Side-chain swaps in an antibody against a lipoyl-binding domain

The target was a lipoyl-binding domain-containing protein from Anaerolineales. Its site combined a flexible, glycine-rich loop, a patch of neighbouring loops and an acidic strand near the C-terminus.

Target sequence: MIWLNGRTHQYERVLPRGGGAASLDVSLSATIPAVVADILVNVGDQVQDGDKLILLESMKMVIPIQAPYSGTVSAINCQKGESVQAGTPLIELDET

Starting antibody Fv: VH: QVQLLESGAELARPGASVKLSCKASGYTLTHSSMQWVRQRPGQGLEWIGAINARIGITRYSQKFKGKATLTADTSSSTASMQLSSLASEDSAVYYCARYLRGLQYWGQGTSVTVSS VL: DIQMTQSPSSLSASLGGKVTITCKANQDVNKQLAWYQHKPGKGPRLLIYYNNKLLSGISSRFSGSGSGRDYSFSISNLEPEDAATYYCLQLYSELATFGGGTKLEIK

Predicted starting complex, target first:
Amino acid sequence: MIWLNGRTHQYERVLPRGGGAASLDVSLSATIPAVVADILVNVGDQVQDGDKLILLESMKMVIPIQAPYSGTVSAINCQKGESVQAGTPLIELDET
Amino acid sequence: QVQLLESGAELARPGASVKLSCKASGYTLTHSSMQWVRQRPGQGLEWIGAINARIGITRYSQKFKGKATLTADTSSSTASMQLSSLASEDSAVYYCARYLRGLQYWGQGTSVTVSS
Amino acid sequence: DIQMTQSPSSLSASLGGKVTITCKANQDVNKQLAWYQHKPGKGPRLLIYYNNKLLSGISSRFSGSGSGRDYSFSISNLEPEDAATYYCLQLYSELATFGGGTKLEIK
Repeated sequence: MIWLNGRTHQYERVLPRGGGAASLDVSLSATIPAVVADILVNVGDQVQDGDKLILLESMKMVIPIQAPYSGTVSAINCQKGESVQAGTPLIELDET
Repeated sequence: QVQLLESGAELARPGASVKLSCKASGYTLTHSSMQWVRQRPGQGLEWIGAINARIGITRYSQKFKGKATLTADTSSSTASMQLSSLASEDSAVYYCARYLRGLQYWGQGTSVTVSS
Repeated sequence: DIQMTQSPSSLSASLGGKVTITCKANQDVNKQLAWYQHKPGKGPRLLIYYNNKLLSGISSRFSGSGSGRDYSFSISNLEPEDAATYYCLQLYSELATFGGGTKLEIK
């Protein structure tokens, strides 16, 4: 954690920069520019809070996109191997 | 069903403050941001700001910094916006809207009238 | 704040026709742009999100396209119910911004 006063970075560094009002809702979007390394679910799957849905690769790191709540996968907006920018919606989840 | 029920119409004098509420049902308030939009008579939509109730982070349009203050109470599933130092140009309909894929779910709007 | 220049500000068209509305941002918004329909006395209605994705339940007569700073929204086979004011909204930056709106009248 970095100091909050004077524009230091802290826990929020996991939130993408440049994402606007949508960045407050980043759990189903790419957090940084990345390549889609794997898609772990299909449309119609029921998932639980915390389930990994998509794996992103950036700078040799694997970054999981996890379900922020329980629900049904209603759309997948990316393909394995695709390059995505920060803020790109990757998957849609209908809360149940 | 997702529903956003906004508080009733407000009549205020210049310089006063009002607090508008938006009660959410059909989803958990912390699962997506709540955003606020206004429309002045004869004008277009203006984005005011947003709040993520899970972590308490707010964002404000530059025009509304110092004017609007966004809060959320997860125990009552209610997001609120306080408007301060009201002037006649603040007379408008104010909407809350839930972000999901965009601003997908909207409240019915709260009319605020500021008159001297 | 990102500025969104929406044009035209008003537009008149015939039933069965097609119209196109544009929004230009003063910087790249990376397709994070949505389109709304707004009728008097009702809250706005989301039609298109992330540039060109049609919200479930919205007619395929509505479409969006674009990239970078330049975005378009079209309505084909116009119906009387399409008379409304339409807005773009960029959701890319930390601070979202509506375009100025386009009032569509159907003759």

All structures and binding effects here were model predictions, and experiments might show otherwise. H: and L: mark the antibody's heavy and light chains, each numbered sequentially, and unprefixed residues belong to the target. Each round applied swaps to the incumbent, the best design so far.

In round 1, H:T28R + H:Q35M + H:I51F came out far behind the incumbent in predicted affinity. The original residues had only grazed the target: H:T28 at E95, H:Q35 at A21 and D25, and H:I51 at L24. The variant could not be docked reliably, a result such light contacts did not explain.

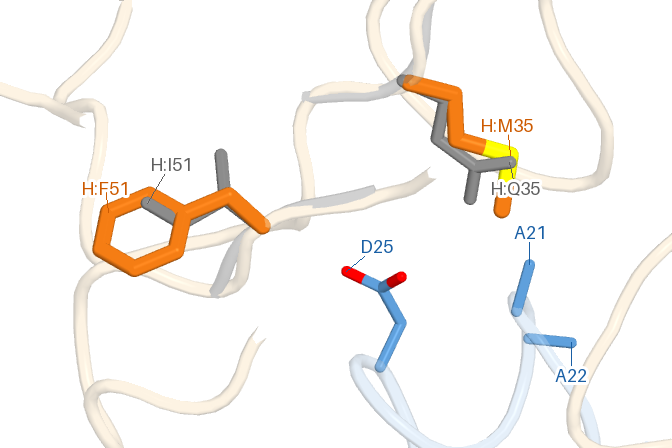
H:Q35M and H:I51F laid onto the earlier design's pose near A21, A22 and D25, with old side chains gray, new ones orange and target residues blue. Here and below, any dashes link polar atoms that lie close in one sampled model; the description keeps to bonds found in a majority of the models.

The round 2 variant, H:H31T + H:R101F + L:L91T, showed greatly reduced predicted binding. H:H31 had rested against Y69 and hydrogen-bonded to E95, H:R101 had bonded to S74 and formed salt bridges with E92 and D94, and L:L91 had brushed G20 to A22. No trustworthy complex emerged. Losing a positive charge beside the acidic strand was a plausible cause, though the swaps were not separated.

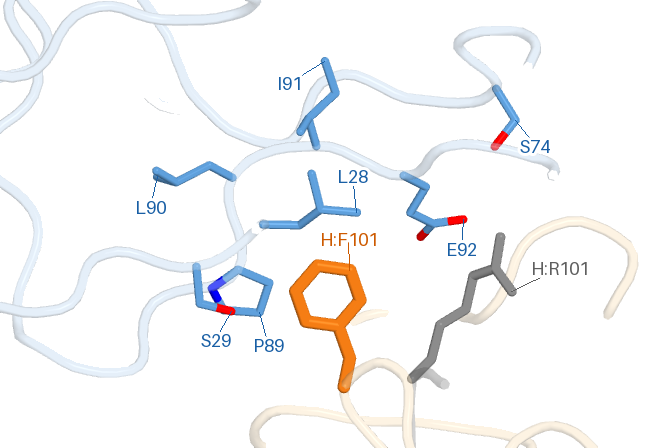
H:R101F with target residues including S74, P89 and E92.

Round 3's L:Y49V + L:S93D was modelled as a far weaker binder than the incumbent, with an uncertain placement. The framework residue L:Y49 had leaned on E92 and hydrogen-bonded to it, while L:S93 had paired backbones with A21. Valine lacks tyrosine's reach and hydroxyl, and aspartate added negative charge against a partly acidic site; either may have hurt.

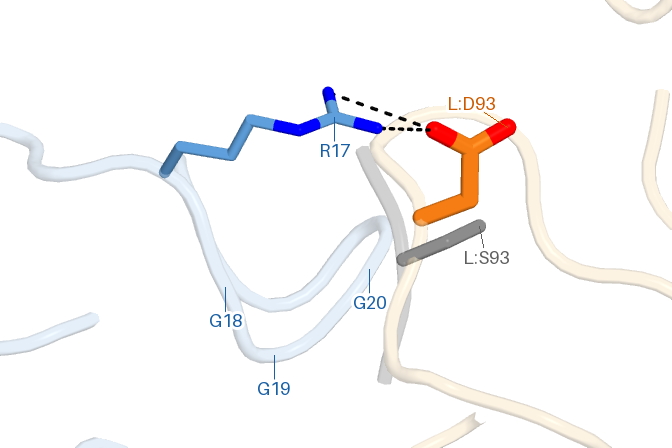
L:S93D beside R17 to G20.

The binder with H:T28G + H:Y99Q + H:R101Y, in round 4, was a weaker predicted hit. H:G28 lost the faint touch on E95, and H:Q99 merely skimmed A22 where tyrosine had lain against A22 and D25. H:Y101 still met E92 and bonded to the L93 backbone, but this neutral ring apparently could not make up for the lost salt bridges and packing.

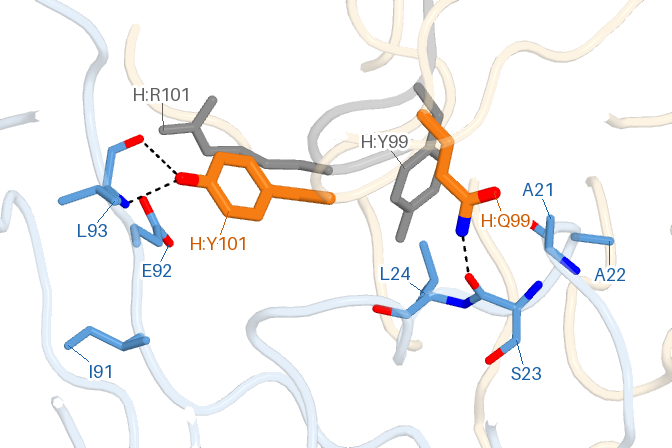
H:R101Y and H:Y99Q with A21 to L24 and I91 to L93.

For H:H31S + L:N30S in round 5, computed affinity was much lower, and no dependable pose was found. L:N30 had been marginal, near Q85 and A86. Suspicion therefore fell on H:S31, probably too short to engage both Y69 and E95 as histidine had.

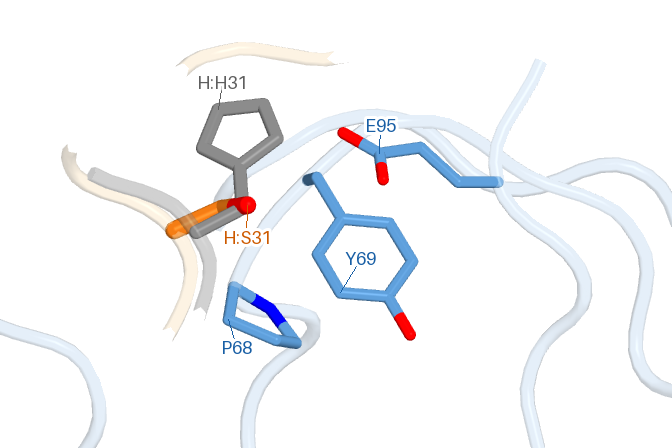
H:H31S near P68, Y69 and E95.

Round 6, H:Y27Q + L:Y92F, sent predicted binding sharply downward and left the docking unresolved. H:Y27 had scarcely reached E95, and L:Y92 had bonded to G20 through its backbone, which phenylalanine could also do. The contacts offered no clear explanation.

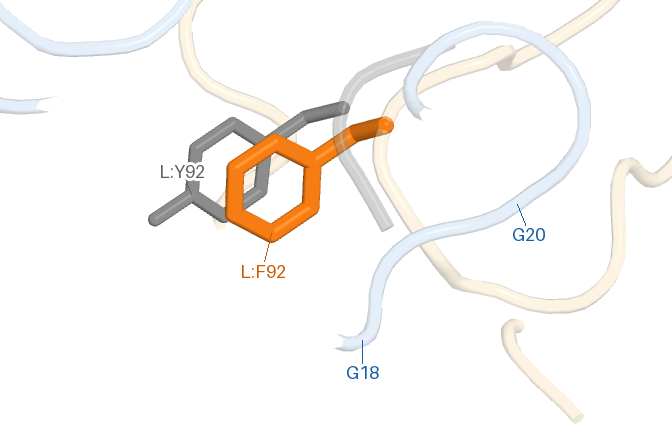
L:Y92F near G18 and G20.

In round 7, the expected affinity of L:Q32F + L:L91G + L:S93D fell well behind the incumbent's. L:Q32 had sat against G87, while L:L91 and L:S93 had lined the glycine-rich loop. With no credible pose, one could only infer that a bulky ring, lost leucine bulk or an added charge disturbed the fit.

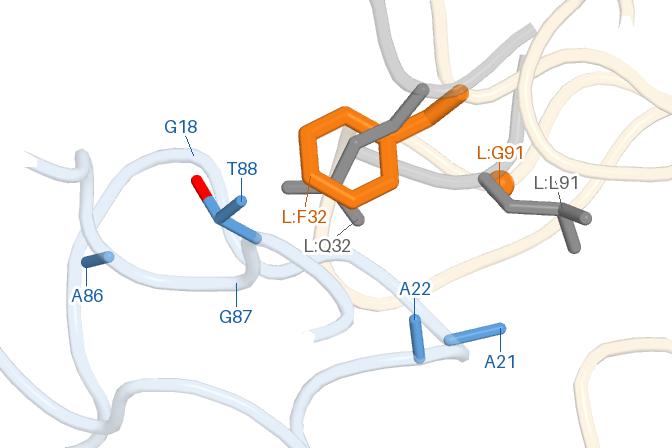
L:Q32F and L:L91G with G18, A21, A22 and A86 to T88.

Round 8's H:N52E + H:Y99F + L:S93R showed severely reduced binding in the model, which could not settle its position. All had been contacts with the same loop: H:N52 bonded to the L24 backbone, H:Y99 lay against A22 and D25, and L:S93 bonded to A21. Glutamate lacks asparagine's side-chain hydrogen-bond donor and might have been repelled by D25.

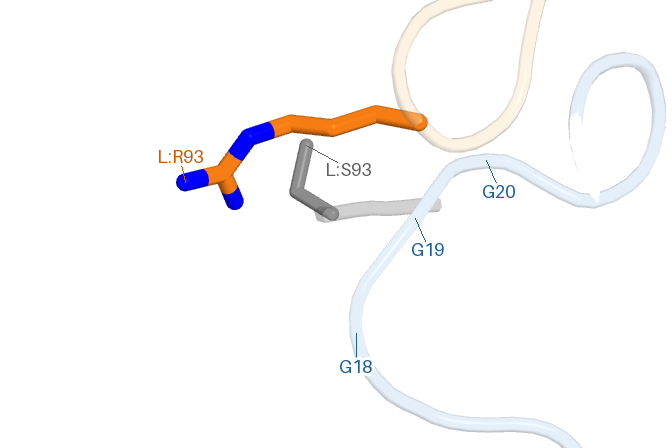
L:S93R beside G18, G19 and G20.

The H:Y99R + L:Y50R variant of round 9 was predicted to be a much weaker binder and had no reliable docking. It removed the rings that had covered A22 and D25 on the heavy side, and T88 and P89 on the light side. Flexible arginines were probably poor substitutes for flat surfaces, especially against proline.

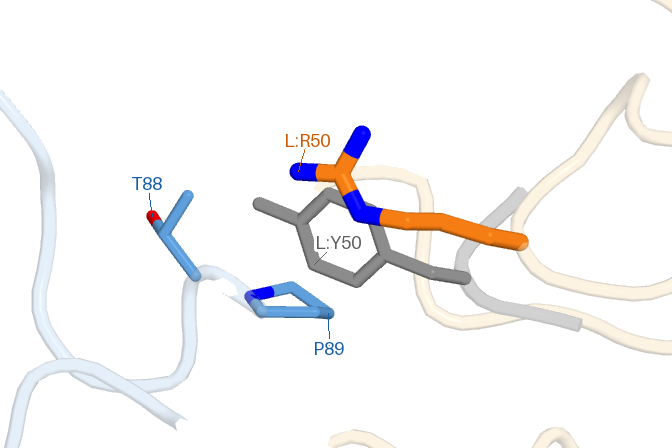
L:Y50R facing T88 and P89.

With L:E94R + L:A96P, round 10 gave a weaker predicted hit. Light contacts with G20 and A21 gave way to L:R94 brushing A22, and L:P96 made no lasting contact. Proline may have constrained CDR-L3, but these small contact changes did not settle the cause.

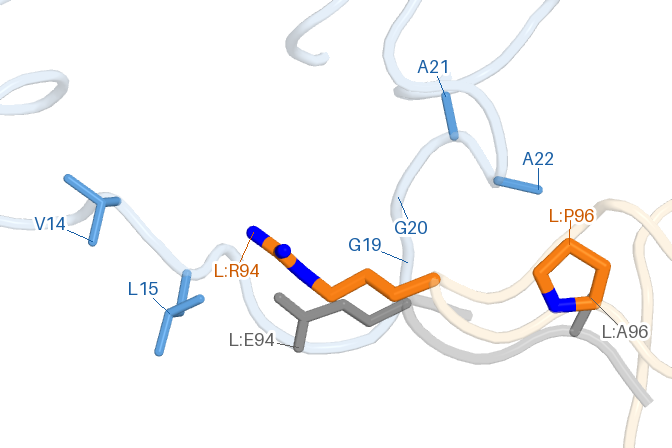
L:E94R and L:A96P with V14, L15 and G19 to A22.

For round 11's H:L100K + L:S93M, computed affinity was higher. Where leucine had only grazed Y69, H:K100 formed a salt bridge with D94. L:M93 lost the backbone bond to A21 and had no persistent contact. The pose shifted, bringing H:A50 against L24, H:I57 against A22 and L:E94 against S23. Lysine's fit to the acidic strand was the likeliest benefit, though it was not tested alone. Both swaps entered the incumbent.

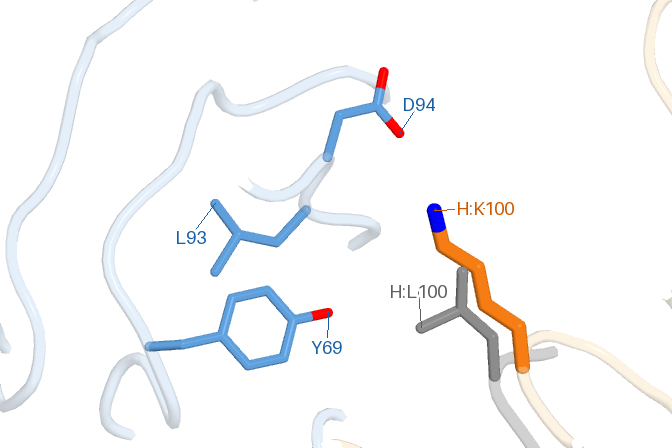
H:L100K with Y69, L93 and D94.

Round 12, L:Q32N + L:L95T, moved predicted binding upward. The shorter L:N32 eased away from G87, and L:T95 touched G19 and G20 lightly where leucine had made no steady contact. Another pose shift restored contacts of H:W47 with A21, H:R101 with S74 and L:Y49 with E92. It cost those of H:A50 with L24 and H:I57 with A22, and a hydrogen bond from L:Y50 to T88. The gain may have come from this reseating, and both swaps were kept.

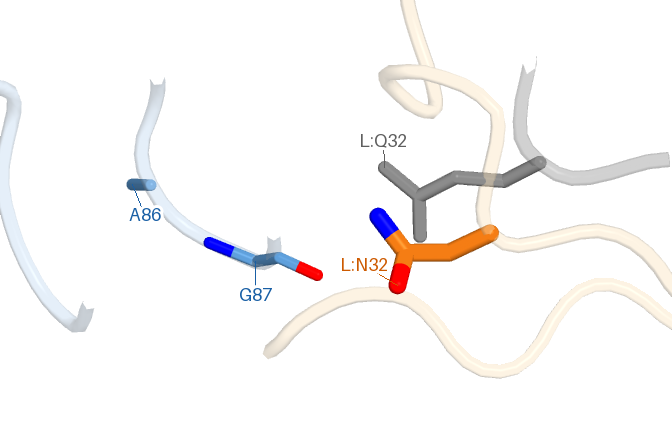
L:Q32N beside A86 and G87.

In round 13, H:I55N + L:Y49W + L:M93G came out ahead in predicted affinity. H:N55 gave up a slight touch on P16. L:W49 lost tyrosine's hydrogen bond to E92 but spread across both P89 and E92. L:G93 skimmed G18, A22 and S23, where methionine had skimmed G20 and S23. L:Y92 came to rest on G19, while the H:W47 contact with A21, the H:N52 bond to L24 and an L:E94 backbone bond to G20 disappeared. A broader ring and more room for the target loop may have outweighed those losses. This variant became the incumbent.

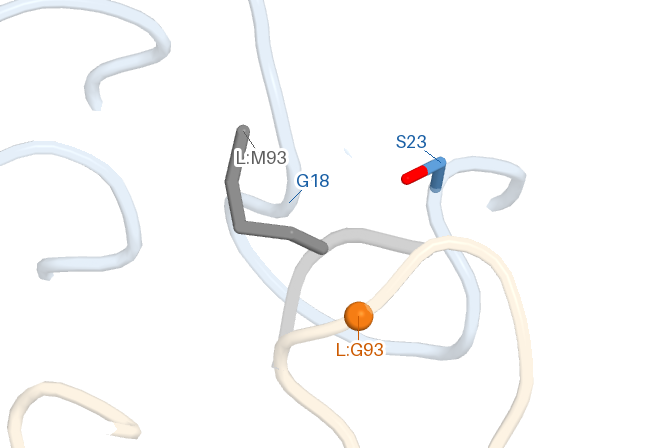
L:M93G near G18 and S23.

Round 14's H:H31Q + L:Y50N showed far poorer predicted binding and no convincing pose. Amides replaced the rings that had met Y69 and E95, and T88 and P89. Hydrogen-bonding ability alone seemed insufficient without their flat packing surfaces.

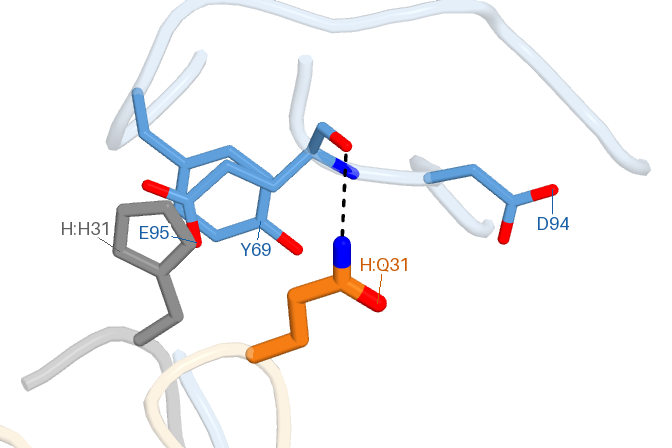
H:H31Q with Y69, D94 and E95.

The H:H31R + L:E94D variant of round 15 was a weaker binder in the model. H:R31 still lay against Y69 and formed a salt bridge with E95, but lost histidine's packing there. L:D94 remained a glancing loop contact, and H:N52 regained its bond to L24. The contacts did not readily explain the decline, and an added salt bridge evidently guaranteed nothing.

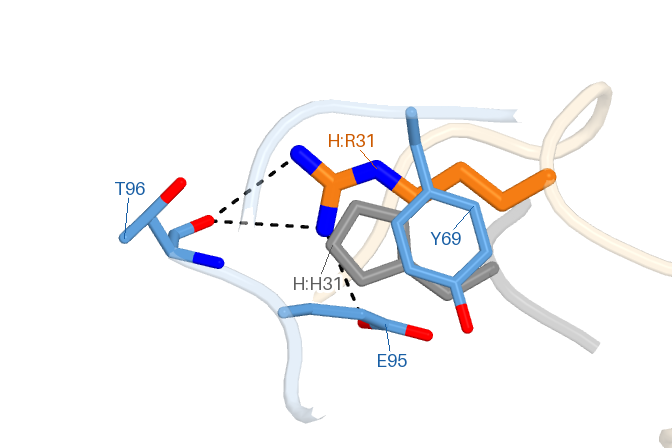
H:H31R with Y69, E95 and T96.

The best design was therefore that of round 13, carrying H:I55N + H:L100K + L:Q32N + L:Y49W + L:M93G + L:L95T, with glycine replacing the original L:S93. It had a confidently modelled interface and was predicted to bind far better than the start.

Final antibody Fv: VH: QVQLLESGAELARPGASVKLSCKASGYTLTHSSMQWVRQRPGQGLEWIGAINARNGITRYSQKFKGKATLTADTSSSTASMQLSSLASEDSAVYYCARYKRGLQYWGQGTSVTVSS VL: DIQMTQSPSSLSASLGGKVTITCKANQDVNKNLAWYQHKPGKGPRLLIWYNNKLLSGISSRFSGSGSGRDYSFSISNLEPEDAATYYCLQLYGETATFGGGTKLEIK

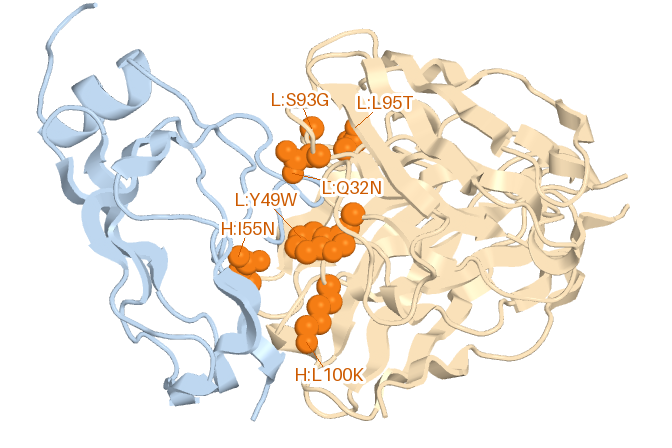
The final complex, with the target pale blue, the binder pale orange and side chains differing from the start as orange spheres.

The predictions favored positive charges along the acidic strand: H:R98 at E95, H:K100 at D94, and H:R101 at E92 and D94. They also favored rings, with histidine at H:31 against Y69 and E95, tyrosine at H:99 against A21 and D25, and L:W49 and L:Y50 around P89. The flexible loop was held by H:S33 bonding to D25, H:I57 and H:R59 against L24, H:W47 against A22, and backbone bonds from L:L91 and L:Y92, with glycine next door at L:93. A compact amide at L:32 bonded to the G87 backbone in the final model.

Every variant that replaced H:H31, H:Y99, H:R101 or L:Y50, or put a charge at L:93, fared worse. Since swaps always came in groups, these were cautions about likely causes, but the predictions favored leaving those contacts intact and keeping L:93 uncharged.